Chemistry at the interface of a two-helix minibinder and a TonB C-terminal domain

The target is the TonB C-terminal domain-containing protein from Paremcibacter congregatus, and the site on it poses a mixed chemical problem. One part is a helix with a greasy, aromatic face. Beside it runs a strand that offers both hydrophobic side chains and backbone groups able to hydrogen-bond. A lysine and an aspartate add one charge of each sign. A binder has to bury nonpolar surface here without leaving polar groups unsatisfied. Everything that follows, structures and binding effects alike, was computed and not measured, so whether any of these designs binds is unknown.

Target sequence: MMNIKHMIKIAVATALISLPFVSVNSASANEVADWQGKVGQKIAKKQIYPRSAMRKEIEGSAKIKVSIARTGEIKNFEMIEKTGHDVLDQEVPKLMDRLNPLPTPPASLTDDQLSFVMPISWRLQ
Starting binder sequence: DDDDEESRSRFRRQIAEFLREQIREAERLARELARAAGDGAAASRIARKLSITLWNISFNILLLANV

Folding the sequences together gives this model.
């Protein structure tokens, strides 16, 4: 069984090996990493645990495919995995509204890279 | 401040779990791609799924590193 640090090193190495098919330079990689970091910080800041779900001890997780415009505007989203609880599933569109627009992505992203999956979980403790 | 740290910790854990799932999926797709040698259409479909999975892994690694 590989631990999470080993898995991360393999995933990073695999991603770096894939980059030779796209022009690779430090400035482009830095701006993508910076943008991804800003997106992550906004998600963490804007996520809300609905109080009714907290009161009823309802937990769940969702996987949301998000597609954005080059401006950062959220064009659409799809719950590719729902939480199984209406109160949490109904929070997802509200979260998307609070996230919109995301920070403007760098111009170096391909069209396919303007779509990505974000995991969202509501866990007590 | 304690609530903020709890929120960041929960988010880090959910990203880590998603990454574990996606790494397993990438490994599965890589094996399928190897088996599809000689079937160009199947190989192309699998390679595209793998590329998307690797992008999601990269995206979430950077989310995790910055939260």

The starting binder, 67 residues long, laid two helices on the site. From helix 1, F11 packed on the target's G40, I43 and A44, Q14 on I120 and S121, and F18 on K63, V117 and P119, while E21 formed a salt bridge with K63. From helix 2, F59 sat among W35, Q36, V39 and F116, W55 packed on Q113 and hydrogen-bonded to the backbone of Q113 and S115, and N56 and N60 hydrogen-bonded to the backbone of V117. That was the first template.

The first design carried the changes R48G and N56Y, both in helix 2. The pair was predicted to be deleterious. In the template, R48 only brushed the target's D112, while the N56 side chain hydrogen-bonded to the backbone of V117 and packed against it. The model settled on no reliable placement for the new residues, so their contacts can't be read. Tyrosine is much bulkier than asparagine, which may have been too much for the spot beside V117. The template stayed as it was.

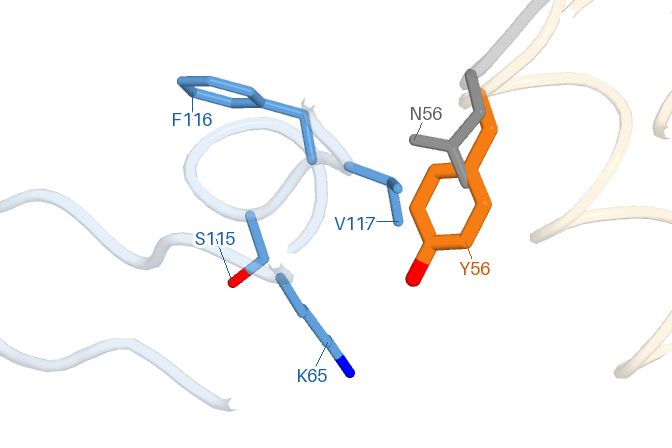
Close-up of N56Y, with the old side chain in gray, the new one in orange and the target's K65, S115, F116 and V117 in blue. Throughout, dashed lines are the polar contacts of just the one model drawn; the text follows the consensus of the predictions, so the two can differ.

Next came F11Y in helix 1 with L63A in helix 2. Together they were predicted to be beneficial, and this design became the new template. Y11 kept the packing of F11 on G40, I43 and A44. L63 had packed on V39 and G40, whereas A63 made only light contact with Q36, G37 and G40. These contacts don't explain the gain, and the pair doesn't show which change earned it.

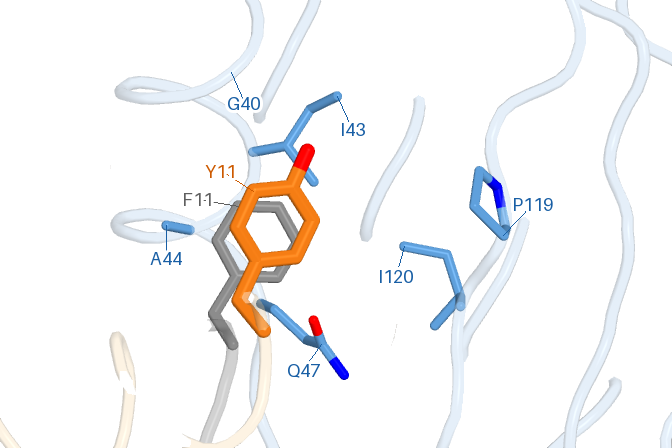
Close-up of F11Y, with the target's G40, I43, A44, Q47, P119 and I120.

The following design returned to two earlier positions with R48L and N56I. It was predicted to be strongly deleterious. In the new template R48 formed a salt bridge with D112, and N56 still held the backbone of V117. Once again the model gave no dependable placement for either new residue. Isoleucine has no polar side-chain group, so it could not have replaced the hydrogen bond of N56, a likely part of the loss. The template was kept.

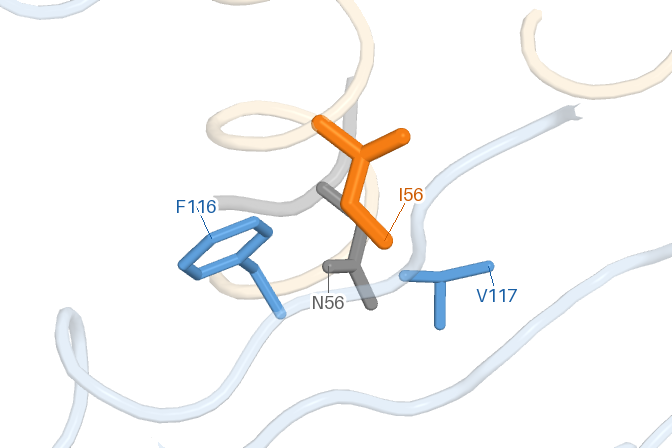
Close-up of N56I, with the target's F116 and V117.

E21Y and F59M were then tried together, and the prediction was strongly deleterious. Y21 had no lasting contact with the target, so the salt bridge from E21 to K63 was gone. M59 still packed on all four of F59's partners, W35, Q36, V39 and F116, but N60 lost its hydrogen bond to the backbone of V117. Methionine is nonpolar yet not aromatic, and that may matter beside W35 and F116, though E21Y could equally be to blame. The template did not change.

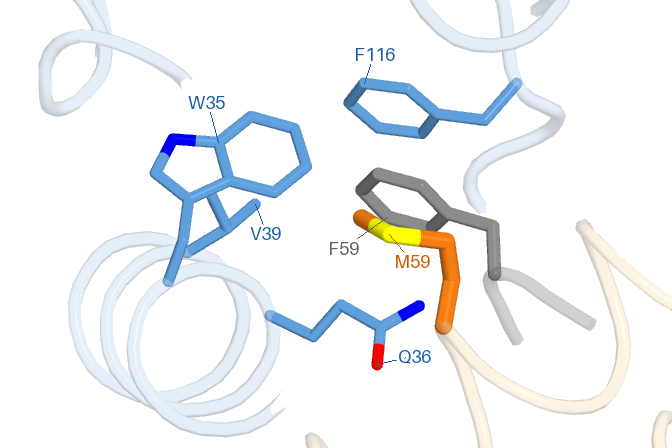
Close-up of F59M, with the target's W35, Q36, V39 and F116.

Another design paired L54P with F59Y, both in helix 2. Its predicted effect was strongly deleterious. L54 had no steady contact in the template, and P54 only grazed L19. Y59 kept W35, Q36 and F116 but lost V39. The whole binder shifted: S7 and R8 picked up packing on A44 and Q41, and Y11 a hydrogen bond to the backbone of P119, while the salt bridge from R48 to D112, the packing of Q14 on I120 and that of W55 on V32 disappeared. The tyrosine hydroxyl may have put unwelcome polarity in a hydrophobic pocket, but the proline came with it. The template stood.

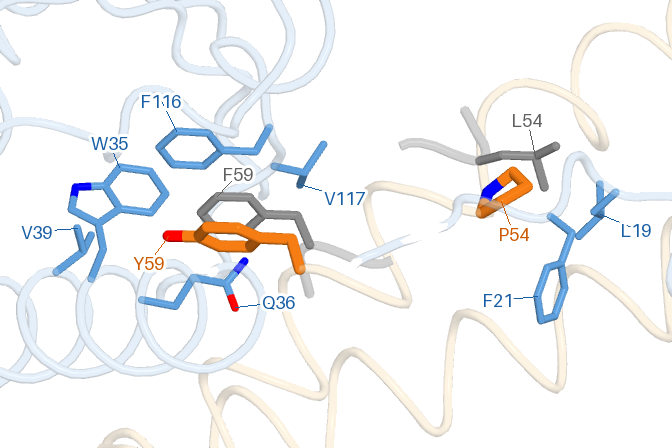
Close-up of F59Y and L54P, with the target's L19, F21, W35, Q36, V39, F116 and V117.

Helix 1 was changed next, with Y11W and Q14G. The result was predicted to be deleterious. W11 packed on G40, I43 and A44 just as Y11 had. Q14 had hydrogen-bonded to Q47 and to the backbone of S121 and packed on I120 and S121, whereas G14 merely skimmed P119 and S121. R10 gained packing on Y49 and R123 and a hydrogen bond to the backbone of R123, and V67 lost its packing on G40. Glycine has no side chain to fill the space, which probably hurt. The template was retained.

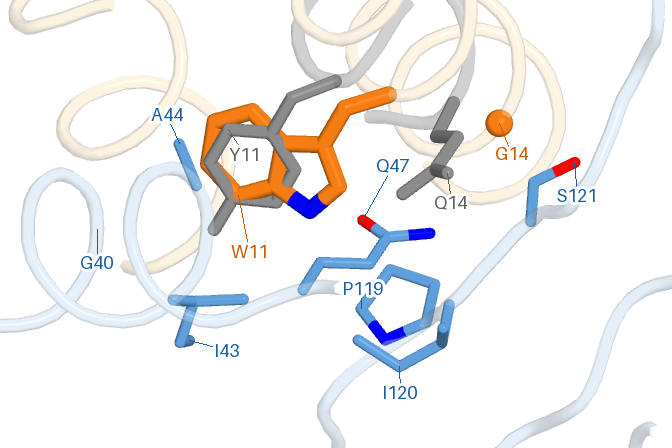
Close-up of Y11W and Q14G, with the target's G40, I43, A44, Q47, P119, I120 and S121.

Q14A came with N66S, at the far end of helix 2. This design was predicted to be strongly beneficial and became the template. A14 gave up both of Q14's hydrogen bonds but packed on P119, I120 and S121. N66 had used its own backbone to hydrogen-bond to Q41, while the side chain of S66 reached the backbone of G37; both packed on G37. Elsewhere, S7 gained a hydrogen bond to the backbone of A44, R10 packed on Y49, and Y11 added Q47. A small nonpolar side chain plausibly suits the surface of P119 and I120, although N66S may share the credit.

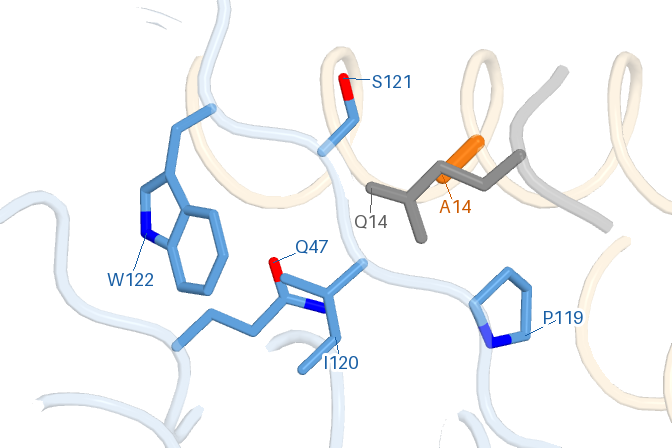
Close-up of Q14A, with the target's Q47, P119, I120, S121 and W122.

With that template in place, A14Q was combined with W55R. The pair was predicted to be strongly deleterious. Q14 recovered its hydrogen bonds to Q47 and to the backbone of S121 but lost P119 and I120. W55 had by now packed on V32, W35, Q36, L109 and Q113 while hydrogen-bonding to the backbone of Q113 and S115; R55 only touched D112 lightly. The binder shifted, and the new contacts of S7, R10 and Y11 were lost. A charged side chain is probably a poor substitute for an aromatic one beside V32, W35 and L109. The template remained.

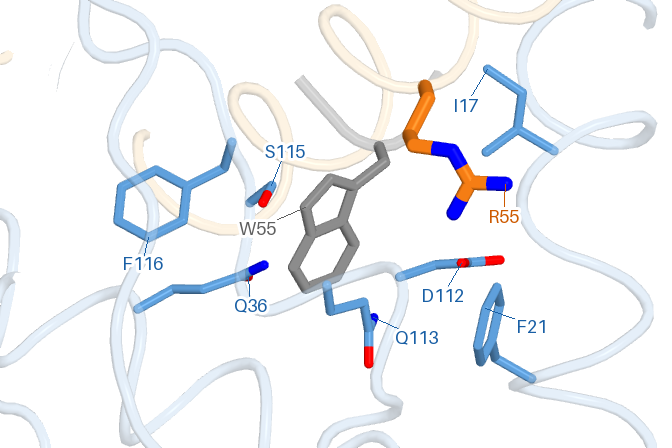
Close-up of W55R, with the target's I17, F21, Q36, D112, Q113, S115 and F116.

S51E and I52L, also in helix 2, were predicted to be neutral as a pair, and neither was carried forward. S51 had grazed L19, and E51 grazed S18 and P20 instead. L52 packed on D112 more firmly than I52 had, while W55 lost its packing on L109. Since these residues sat at the margin of the contact, a small effect seems reasonable.

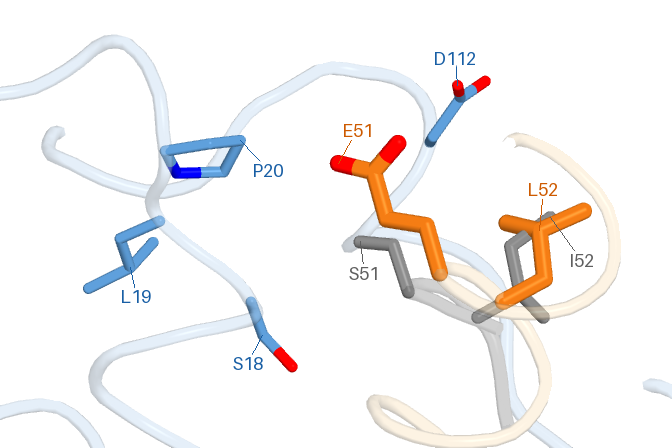
Close-up of S51E and I52L, with the target's S18, L19, P20 and D112.

The next pair, Y11Q and F59L, changed an aromatic residue in each helix. The prediction was strongly deleterious. Q11 swapped the packing of Y11 on G40, I43, A44 and Q47 for a hydrogen bond to the backbone of P119. L59 kept W35, Q36 and F116 but not V39. R10 also lost Y49, and A14 lost P119 and I120. The loss of two aromatic rings from a largely nonpolar surface is a likely cause, with the share of each unknown. The template was unchanged.

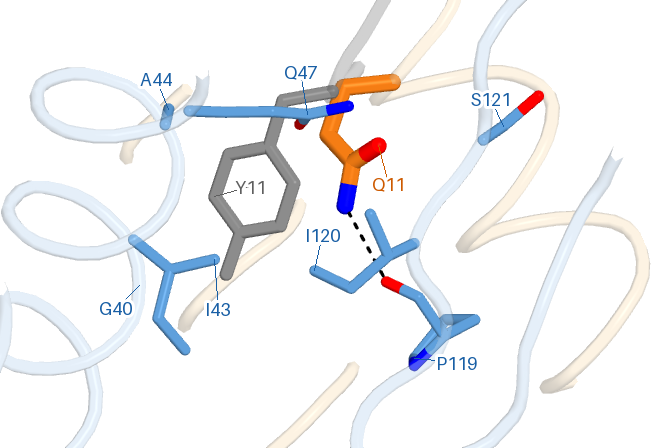
Close-up of Y11Q, with the target's G40, I43, A44, Q47, P119, I120 and S121.

E27D and R48P were predicted to be neutral together, and the template stayed. Neither E27 nor D27 had a steady contact with the target. P48 lost the salt bridge that R48 had made with D112. That charge pair therefore may contribute little, which makes the N56 changes the likelier problem in the two designs that altered both positions.

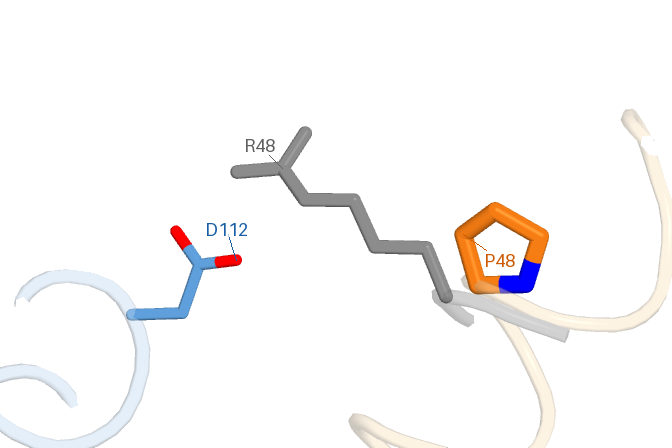
Close-up of R48P, with the target's D112.

Then R13V was joined to L62W. Again the predicted effect was neutral, and the template was kept. R13 had only brushed R123 and Q125, and V13 made no steady contact. W62 packed on A33 and Q36, exactly as L62 had. Both are sizeable nonpolar side chains, which may be all this position asks for.

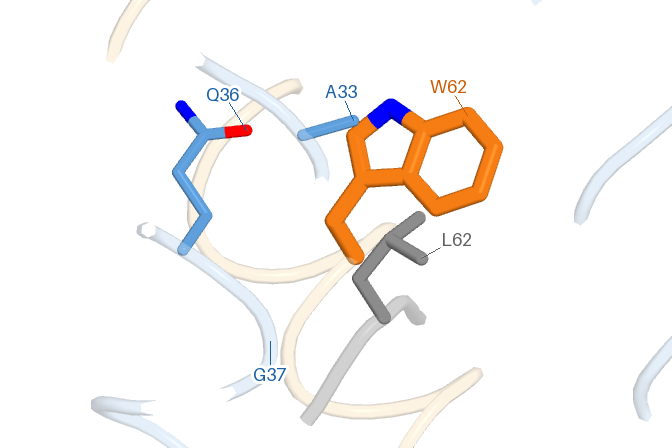
Close-up of L62W, with the target's A33, Q36 and G37.

E27F and S58Y placed a large aromatic residue in each helix. They were predicted to be strongly deleterious. F27 barely reached T14, and Y58 traded S58's light contact with Q36 for equally light ones with A29 and V32. R10 gained a hydrogen bond from its backbone to S121, but Y11 lost Q47, and W55 lost Q36 and L109. The added bulk may have disturbed better-placed neighbors. The template held.

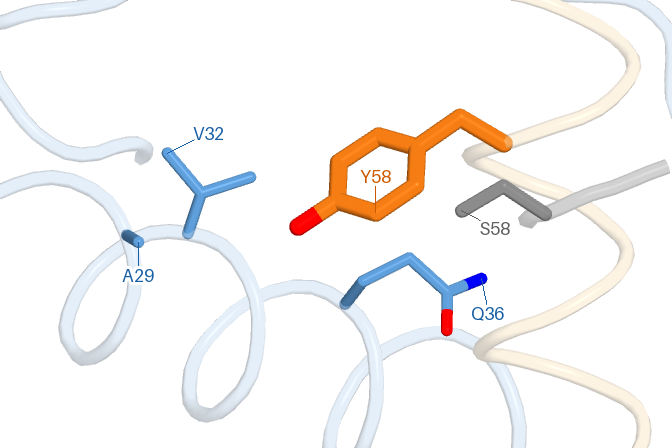
Close-up of S58Y, with the target's A29, V32 and Q36.

W55H and S66L came next, and they too were predicted to be strongly deleterious. They replaced the broad packing and backbone hydrogen bonds of W55, and the hydrogen bond of S66 to the backbone of G37. No trustworthy placement emerged for H55 or L66. Histidine is smaller and more polar than tryptophan, so it probably covers the hydrophobic surface less well. The template was not replaced.

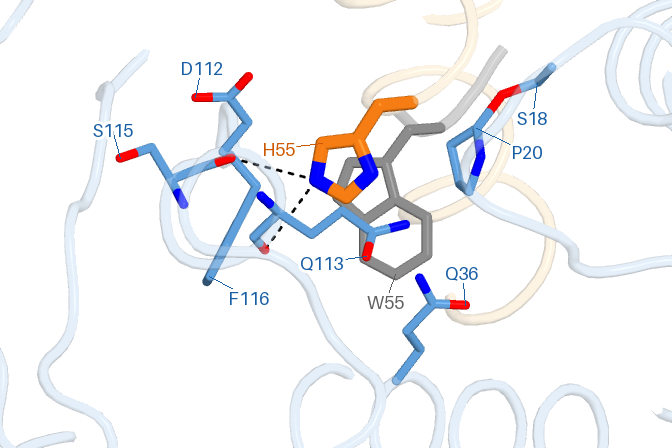
Close-up of W55H, with the target's S18, P20, Q36, D112, Q113, S115 and F116.

In another design, F18E was paired with W55I, and the predicted effect was strongly deleterious. F18 had packed on K63, V117 and P119. The model could not place E18 or I55 reliably. Isoleucine is nonpolar but has neither an aromatic ring nor a group to hydrogen-bond to the backbone of Q113 and S115, a plausible part of the loss. The template stayed.

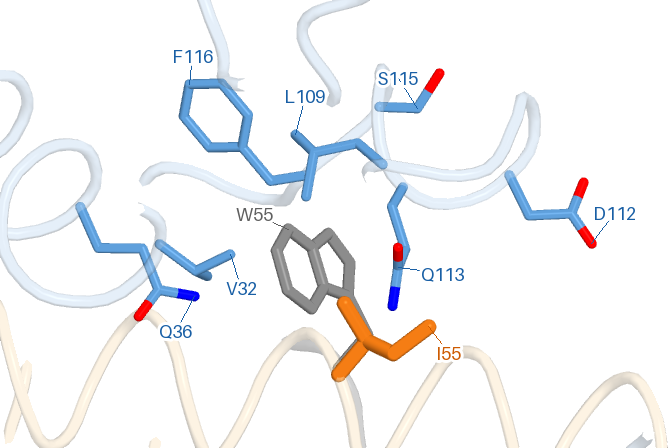
Close-up of W55I, with the variant laid onto the earlier design's pose and the target's V32, Q36, L109, D112, Q113, S115 and F116.

S7F and F59S were also tried together. They were predicted to be strongly deleterious, and the template was kept. S7 had hydrogen-bonded to the backbone of A44, and F59 had filled its pocket among W35, Q36, V39 and F116. Neither new residue could be placed with any certainty. Serine is small and polar, so it would probably leave that pocket poorly filled.

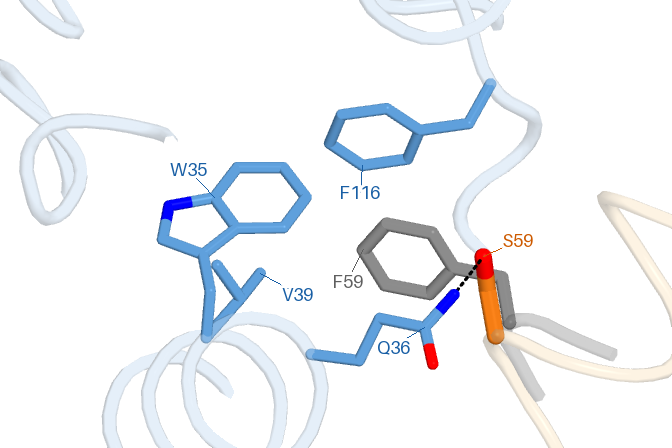
Close-up of F59S, with the target's W35, Q36, V39 and F116.

The best design overall was therefore the one that brought in Q14A and N66S on top of F11Y and L63A. It was predicted to bind far better than the starting binder, through a confidently modelled interface.

Final binder sequence: DDDDEESRSRYRRAIAEFLREQIREAERLARELARAAGDGAAASRIARKLSITLWNISFNILALASV

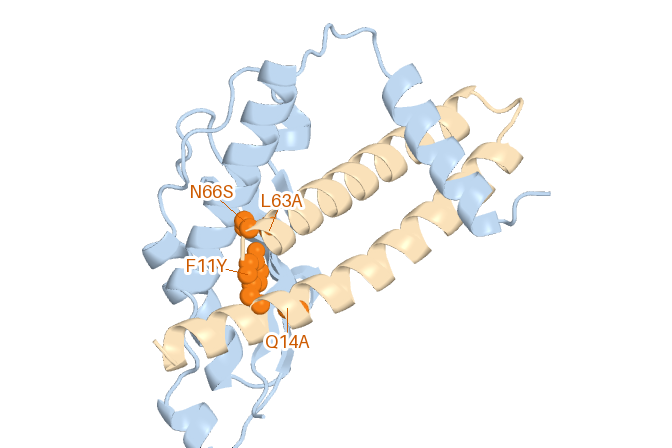
The whole final complex, with the target in pale blue, the binder in pale orange and the side chains that differ from the start as orange spheres.

What does this target want from a binder? The changes always came in pairs, so these lessons are what the predictions favor, not proof. Helix 2 appears to carry the core. Position 59 favors phenylalanine among W35, Q36, V39 and F116: methionine, tyrosine, leucine and serine all appeared in strongly deleterious designs. Position 55 favors tryptophan, which combines broad packing with hydrogen bonds to the backbone of Q113 and S115; arginine, histidine and isoleucine all fared badly there. Position 56 favors asparagine, which holds the backbone of V117. In helix 1, position 11 favors phenylalanine or tyrosine over glutamine, with tryptophan unresolved, and position 14 favors a small nonpolar alanine over glutamine or glycine. F18 and E21, which meet V117, P119 and K63, are best kept, though each was tested only once. Position 66 seems to suit serine, and position 62 accepts leucine or tryptophan. The margins, including positions 13, 48, 51 and 52, tolerated change. The main things to avoid are charge or lost aromatic surface at position 55, any replacement of the ring at 59, and extra bulk at 58, where the evidence is thinner.